Target, 5-carboxymethyl-2-hydroxymuconate isomerase from Endozoicomonas montiporae: MPHLIIDYSSNLEPHADFNELFESVQGYIEQSSLFPLTGLRCRAFASDHHHITSGDSQYAYVHVNFRIGAGRTVEQLKQSGEAINRLLLDWLEPVNTRGQIICALSFEITQIDSGLSWKHNPVRAHMARH

Starting binder, a 90-residue minibinder: SNMTYPQRLQRFQQQMQQLEREFQQALRAAQQFKQEKLQQVRQKRAAGELTAAEAARQVRKITRRNEERVDRIIARYFRRQAEIIRAFLA

The two are predicted to dock like this:
Amino acid sequence: MPHLIIDYSSNLEPHADFNELFESVQGYIEQSSLFPLTGLRCRAFASDHHHITSGDSQYAYVHVNFRIGAGRTVEQLKQSGEAINRLLLDWLEPVNTRGQIICALSFEITQIDSGLSWKHNPVRAHMARH
Amino acid sequence: SNMTYPQRLQRFQQQMQQLEREFQQALRAAQQFKQEKLQQVRQKRAAGELTAAEAARQVRKITRRNEERVDRIIARYFRRQAEIIRAFLA
Repeated sequence: MPHLIIDYSSNLEPHADFNELFESVQGYIEQSSLFPLTGLRCRAFASDHHHITSGDSQYAYVHVNFRIGAGRTVEQLKQSGEAINRLLLDWLEPVNTRGQIICALSFEITQIDSGLSWKHNPVRAHMARH
Repeated sequence: SNMTYPQRLQRFQQQMQQLEREFQQALRAAQQFKQEKLQQVRQKRAAGELTAAEAARQVRKITRRNEERVDRIIARYFRRQAEIIRAFLA
């Protein structure tokens, strides 16, 4: 199931809306049919202690990891990576255009070994009943 | 620590002043972000892209999300304040 896990420098907080990003990722998941929507888990964590490049307080970062199960082809992984990266860049573009802070992006996909993954998803069962 | 009390007090005062400046800057930036989002709703309403009810729902959503953002900014302020006080008292 896909997890979208974000950590970011706390100086990004007043400049971006993480819920807008999560909604756009949900829209991608629904359209692509590559990943189960009922398994989508998005979250973001602020770092209060950070140092980016020179340490100038104008610099910010956001680090994104898309964690998924096995069973996709290399082409499907590249497609999803490119699509999510575009959503991330579009989400950050106003921030970097305004230029009050300059925010760097790092994004990767992590594939989980299916033999070392355990899941319990009562959300899927609840949605099927309702 | 090799610092005298007047030196520790001066460092404490400088750290608190910087924290206050960062806090006020963050609050102003959050307000600016909110106003930009609200202006987008006004533009869509004027262009006929939203009904009055849809615009009102988007305004409520933008307002609530900004309140949550401000709450996180305030929570950070208090965490940093506590760290500065602990360092002064150590």

The site is largely acidic and polar. It centers on the target's S10 to E23, where a loop from P14 to D17 runs between helical stretches, and extends to D48, H49, R98 and Q100. The binder's first helix covers the loop, while its second offers a row of mostly basic side chains.

Every structure and binding outcome here is a computed prediction, with no measurement behind it. Each step makes one or more replacements in the parent sequence, the best design so far, and is compared with it.

## Step 1: R65K

Problem: The binder's R65, on helix 2, lies against the target's N19 and forms a salt bridge with E23. Would you expect R65K to push affinity up or down?

Solution: Down, and far down, in the prediction. No reliable binding pose emerges. Lysine keeps the charge, so charge alone seems insufficient; it lacks arginine's flat, hydrogen-bonding end group. The parent sequence stays.

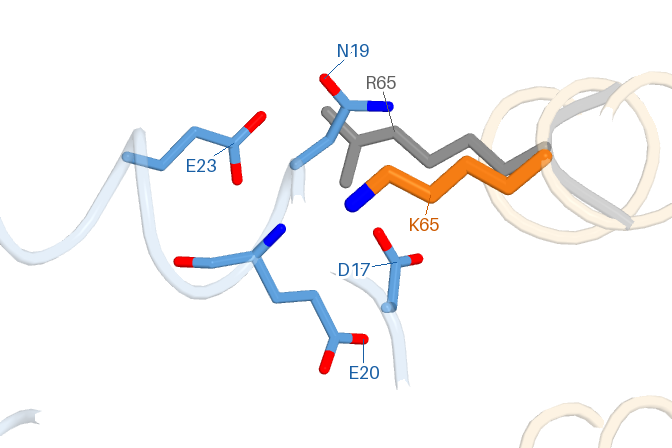
R65K, laid onto the parent's pose near target D17, N19, E20 and E23, with the old side chain gray, the new one orange and target residues blue. In every panel, a dashed line is a polar contact in that particular model; the text goes by what most predictions agree on, which may be fewer bonds.

## Step 2: A26R

Problem: The binder's A26, on helix 1, only grazes the target's P14. Does A26R reduce predicted affinity?

Solution: No, it raises it. R26 hydrogen-bonds to the target's S10, including its backbone, and rests against S10, N11 and P14. The long side chain probably reaches polar groups that alanine cannot, outweighing a lost hydrogen bond from binder Q32 to target Q100. A26R is carried forward.

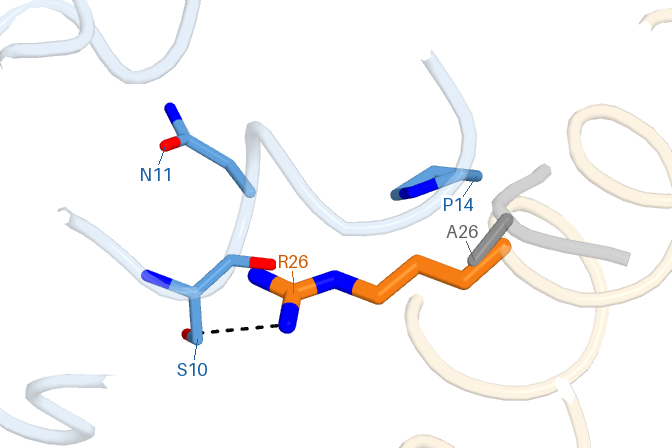
A26R beside target S10, N11 and P14.

## Step 3: R26D

Problem: The binder's R26 now engages the target's S10, N11 and P14. Is the predicted effect of R26D on affinity positive, negative or null?

Solution: Negative. The variant cannot be placed with confidence. Aspartate is short, cannot donate arginine's hydrogen bonds and brings negative charge to an acidic site, any of which could contribute. R26 stays.

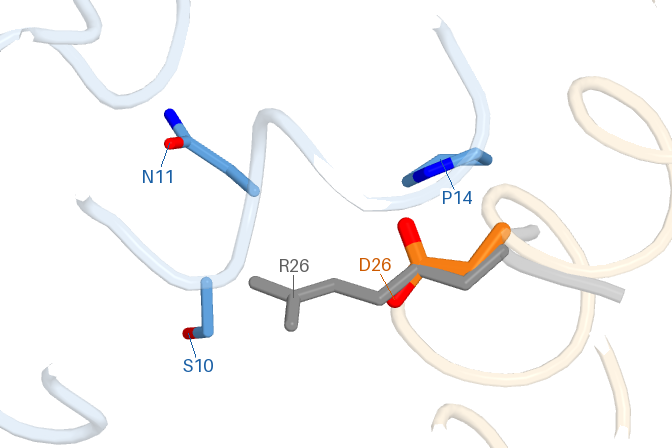
R26D beside target S10, N11 and P14.

## Step 4: A29L

Problem: The binder's A29, on helix 1, sits against the target's P14. Is modelled binding worse or better with A29L?

Solution: Worse. Leucine touches the target's H15 as well as P14, but the extra contact does not pay. The helix may lie too close to the loop for a larger side chain. A29 is kept.

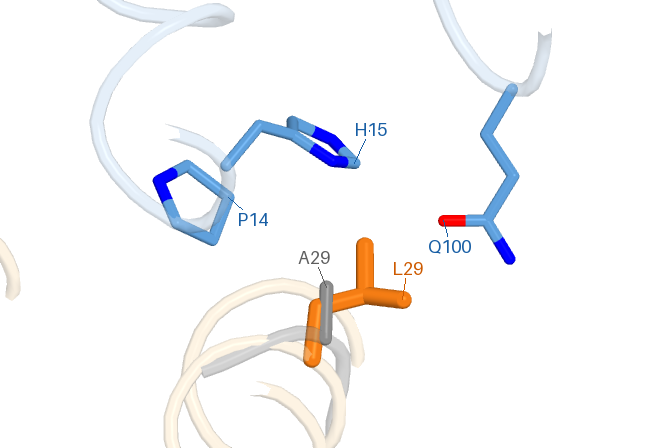
A29L near target P14, H15 and Q100.

## Step 5: R65K

Problem: In the current parent sequence, binder R65 forms salt bridges with target D17 and E23 and touches N19. Suppose R65K is present alongside R26. Is the binder predicted to become poorer?

Solution: Yes, far poorer. Again there is no dependable pose. Lysine's single amino group apparently cannot replace arginine's spread of contacts, even with R26 helping elsewhere. The replacement is dropped.

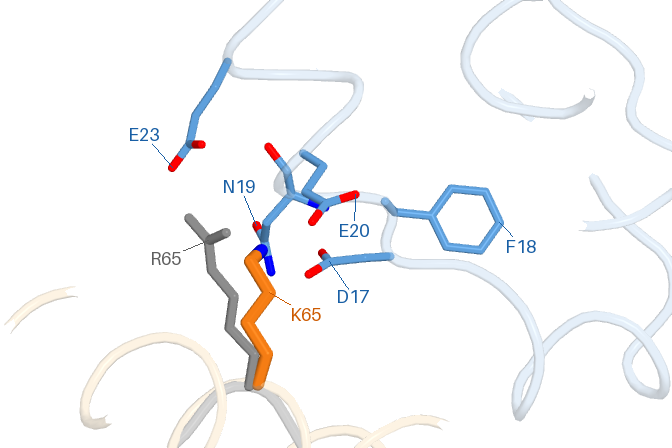
R65K, laid onto the parent's pose near target D17, F18, N19, E20 and E23.

## Step 6: F33L

Problem: The binder's F33, on helix 1, covers the target's H15, A16 and D17. In your view, does F33L move predicted affinity up or down?

Solution: Down, by a large margin. The complex no longer has a convincing pose. Leucine is hydrophobic too, but probably cannot cover the loop as a broad aromatic ring does. F33 remains.

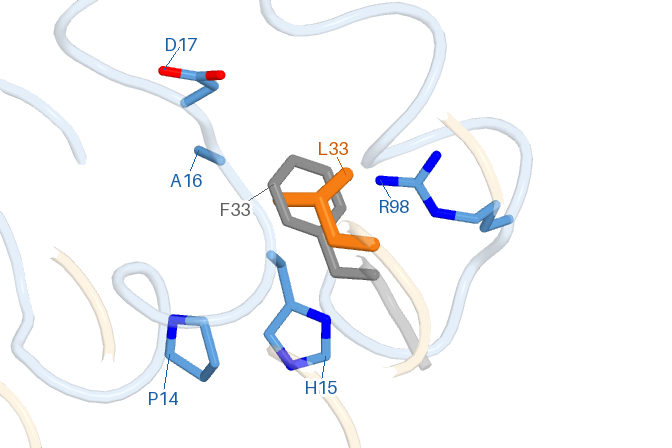
F33L near target P14, H15, A16, D17 and R98.

## Step 7: R65N

Problem: The binder's R65 still pairs with the target's D17 and E23 and leans on N19. Does R65N reduce predicted affinity?

Solution: No, it raises it. N65 gives up both salt bridges but fits against the target's D17 and N19 and hydrogen-bonds to each. Binder E68 also gains a hydrogen bond to N19. Arginine and asparagine both end in flat groups with several hydrogen-bonding atoms, unlike lysine, and the shorter one seems to fit best. R65N is carried forward.

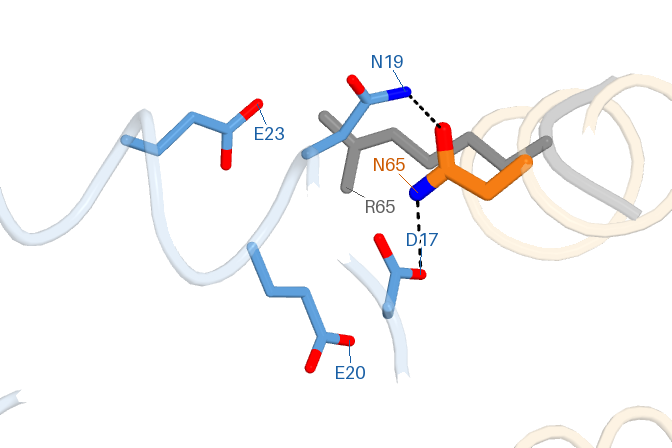
R65N near target D17, N19, E20 and E23.

## Step 8: Q14R/A30T/R72N

Problem: On the binder's helix 1, Q14 has no lasting target contact and A30 touches target P14. On helix 2, R72 forms a salt bridge with target E13. Is the predicted effect of Q14R/A30T/R72N positive, negative or null?

Solution: Positive. T30 keeps the contact with P14 and adds a hydrogen bond to its backbone, N72 hydrogen-bonds to E13, and R14 makes no stable contact. Binder K61 also settles against target E23. Threonine's new bond is a plausible contributor, but this step cannot apportion credit. All three are carried forward.

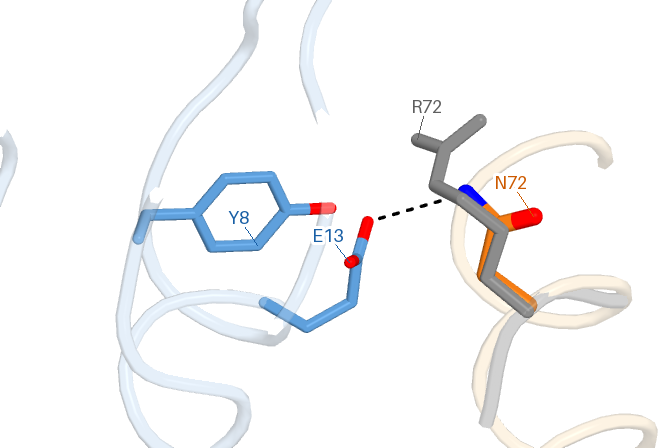
R72N beside target Y8 and E13.

## Step 9: E36A/I73L/R80K

Problem: The binder's E36, on helix 1, forms a salt bridge with target R98. On helix 2, I73 touches target P14 and R80 just brushes H49. Is predicted binding worse or better with E36A/I73L/R80K?

Solution: Much worse. A36 and K80 have no lasting target contacts, and L73 shifts to E13. Binder R76 gains a salt bridge to E13, but both it and R26 lose their hydrogen bonds to target S10. Those losses and the missing R98 bridge could explain the drop, though no single replacement can be blamed. None is kept.

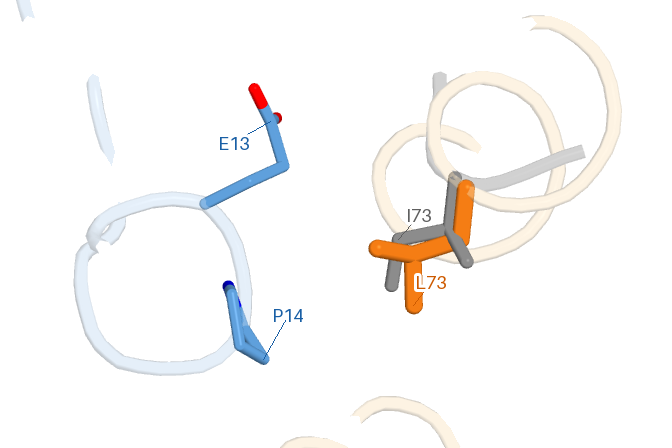
I73L beside target E13 and P14.

## Step 10: N72R

Problem: The binder's N72 touches and hydrogen-bonds to the target's E13. Suppose N72R restores the arginine. Is the binder expected to become poorer?

Solution: No, it is about as good as before. R72 forms a salt bridge with E13, which seems content with either partner. This suggests that the gain in step 8 owes little to R72N. The parent sequence keeps N72.

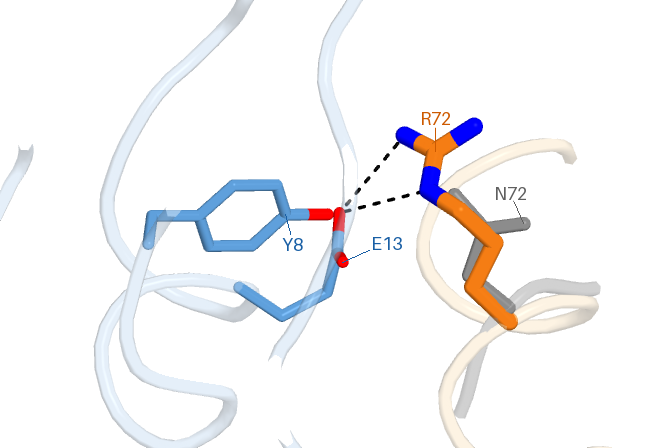
N72R beside target Y8 and E13.

## Step 11: A29T

Problem: The binder's A29 rests on the target's P14. Which way do you think A29T pushes predicted affinity, up or down?

Solution: Down. T29 touches P14 and H15, while hydrogen bonds from binder R26 to the target's S10 backbone and from binder E83 to target H49 disappear. As with leucine, added bulk may nudge the binder out of position. A29 stays.

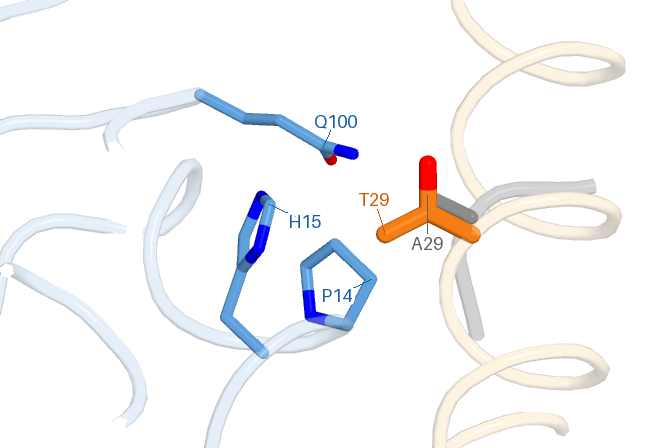
A29T near target P14, H15 and Q100.

## Step 12: N65R

Problem: The binder's N65 hydrogen-bonds to the target's D17 and N19. Does N65R reduce predicted affinity in this parent sequence?

Solution: Yes, it reduces it. R65 regains salt bridges with D17 and E23, but binder R69 loses its own bridge to D17 and binder K61 fits less closely against E23. The arginine may be competing with its basic neighbors for the same carboxylates. N65 is retained.

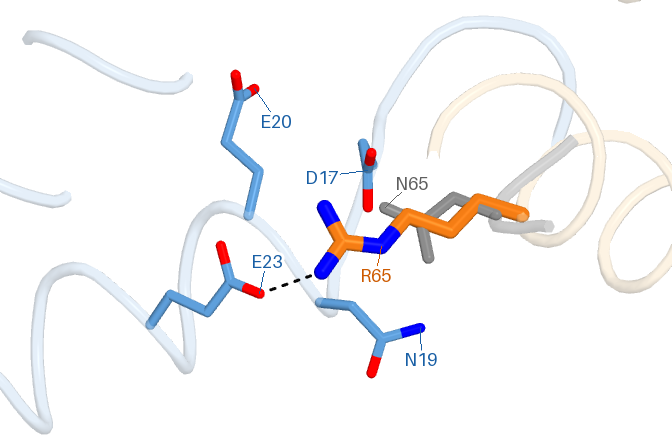
N65R near target D17, N19, E20 and E23.

## Step 13: F33Y

Problem: The binder's F33 lies across the target's H15, A16 and D17. Is the modelled effect of F33Y on affinity positive, negative or null?

Solution: Essentially null. Y33 keeps H15 and A16 and trades D17 for the target's R98. Set beside the leucine result, this suggests that the aromatic ring matters and a hydroxyl is merely tolerated. F33 stays.

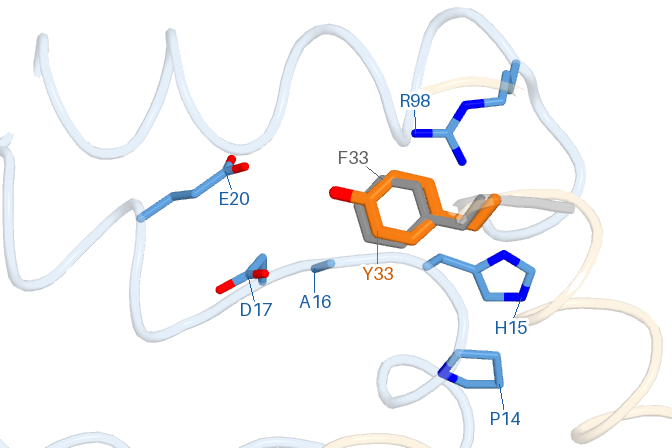
F33Y near target P14, H15, A16, D17, E20 and R98.

## Step 14: E68T

Problem: The binder's E68, on helix 2, hydrogen-bonds to the target's N19. Is predicted binding worse or better with E68T?

Solution: Neither; it is about unchanged. The shorter threonine hardly reaches N19. The lost bond seems to be worth little, perhaps because binder N65 already engages that residue. The parent sequence keeps E68.

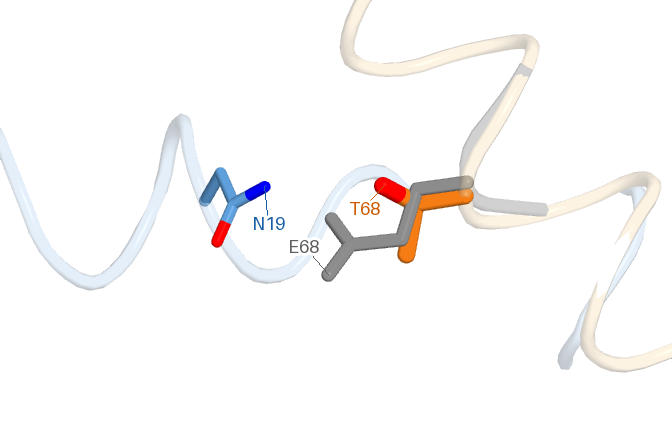
E68T beside target N19.

## Step 15: R26A/T30S/N65R

Problem: The binder's R26 hydrogen-bonds to target S10, T30 to the backbone of P14, and N65 to D17 and N19. Suppose R26A/T30S/N65R is present. Does the prediction show a poorer binder?

Solution: Yes, a far poorer one. A26 and S30 touch P14 but make no hydrogen bonds to the target, and R65 returns to salt bridges with D17 and E23. Two of these replacements undo earlier gains, so the losses probably add up, and the share due to T30S is unknown. All are discarded.

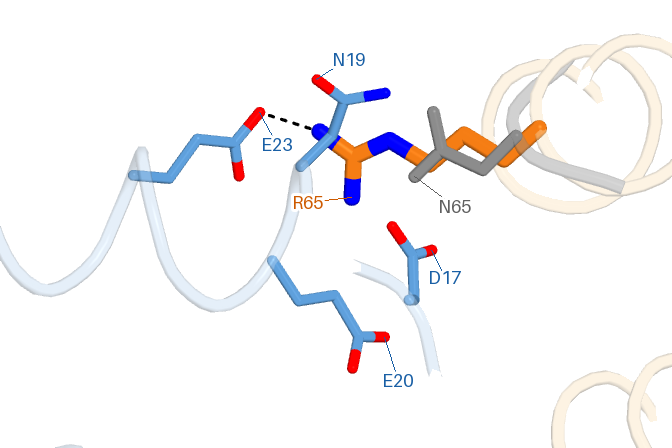
N65R near target D17, N19, E20 and E23.

## Step 16: R69K

Problem: The binder's R69, on helix 2, forms a salt bridge with the target's D17. Would you say R69K sends predicted affinity up or down?

Solution: Sharply down. K69 leaves D17 and hydrogen-bonds to the backbone of the target's E13 and A16. Binder T30 loses its hold on P14, and R26 its bond to the S10 backbone. Arginine's pairing with D17 may keep both helices aligned on the loop. R69 remains.

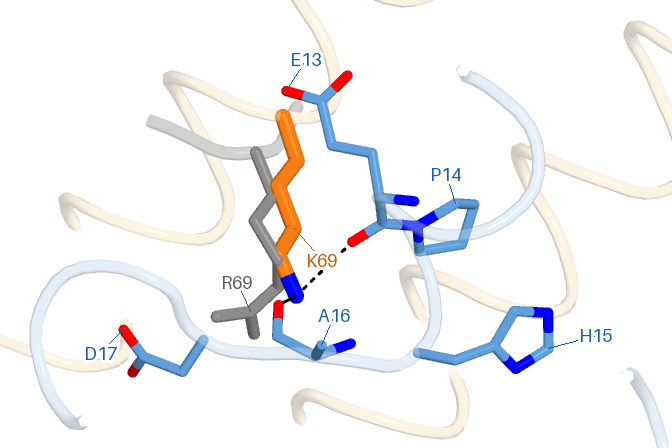
R69K near target E13, P14, H15, A16 and D17.

## Step 17: R80M

Problem: The binder's R80, on helix 2, makes only glancing contact with the target's H49. Does R80M reduce predicted affinity?

Solution: No, it raises it. M80 settles against the target's D48. Binder R76 and R79 already pair with that aspartate, so a flexible, uncharged side chain may add close contact without crowding in more positive charge. R80M is carried forward.

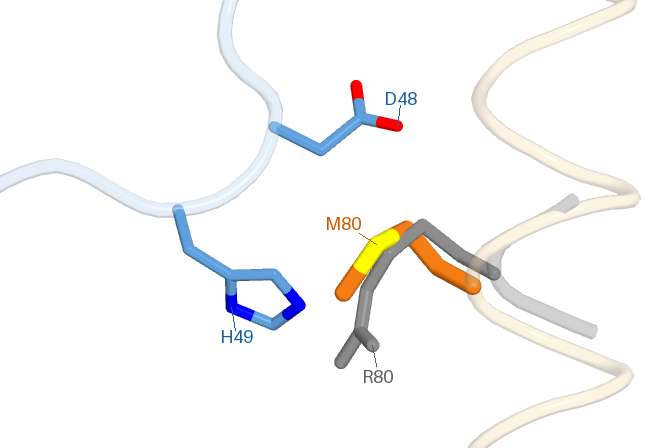
R80M beside target D48 and H49.

## Step 18: E68R/N72H/M80L

Problem: The binder's E68 hydrogen-bonds to target N19, N72 does the same to E13, and M80 rests against D48. Is the predicted effect of E68R/N72H/M80L positive, negative or null?

Solution: Negative. R68 only skims N19, H72 touches E13 without a hydrogen bond, and the branched L80 scarcely reaches D48 and H49. Binder N65 also sits less snugly on N19. Several small losses may combine, and none can be singled out. The parent sequence is unchanged.

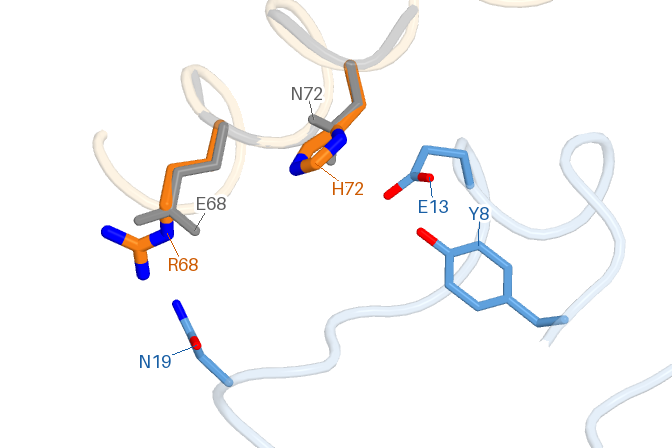
N72H and E68R near target Y8, E13 and N19.

## Step 19: N65R

Problem: With M80 in place, the binder's N65 still hydrogen-bonds to the target's D17 and N19. Is modelled binding worse or better with N65R?

Solution: Worse. R65 pairs with D17 and E23, and binder R69 again loses its salt bridge to D17. As in step 12, the new bridges seem to come at a neighbor's expense. N65 stays.

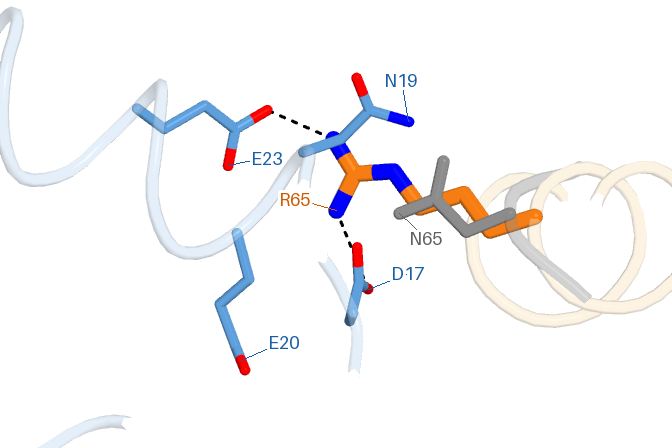
N65R near target D17, N19, E20 and E23.

## What the target wants

The best design is the one from step 17, carrying Q14R/A26R/A30T/R65N/R72N/R80M. It is predicted to bind far better than the starting binder, with a confidently modelled interface.

Final binder: SNMTYPQRLQRFQRQMQQLEREFQQRLRATQQFKQEKLQQVRQKRAAGELTAAEAARQVRKITRNNEERVDNIIARYFRMQAEIIRAFLA

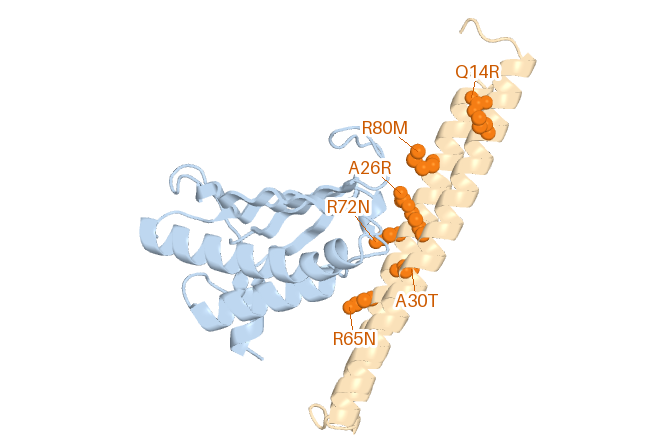
The final complex, with the target pale blue, the binder pale orange and side chains that differ from the start as orange spheres.

On the binder's first helix, the predictions favor arginine at 26 to reach the target's S10, a small alanine at 29 against P14, and an aromatic ring at 33 over H15 and A16. T30 bonds to the P14 backbone and E36 pairs with R98, though neither is varied alone.

On the second helix, they favor asparagine at 65 for the target's D17 and N19, arginine at 69 for D17, and methionine at 80 against D48. Position 72 accepts asparagine or arginine opposite E13, and 68 accepts glutamate or threonine. The binder's K37, K61, R76, R79 and E83 supply further polar contacts, but their importance is untested.

The predictions argue against lysine at 65 or 69, aspartate at 26, added bulk at 29 and leucine at 33. Although the site is acidic, they reward well-placed hydrogen bonds and close fit more consistently than extra positive charge.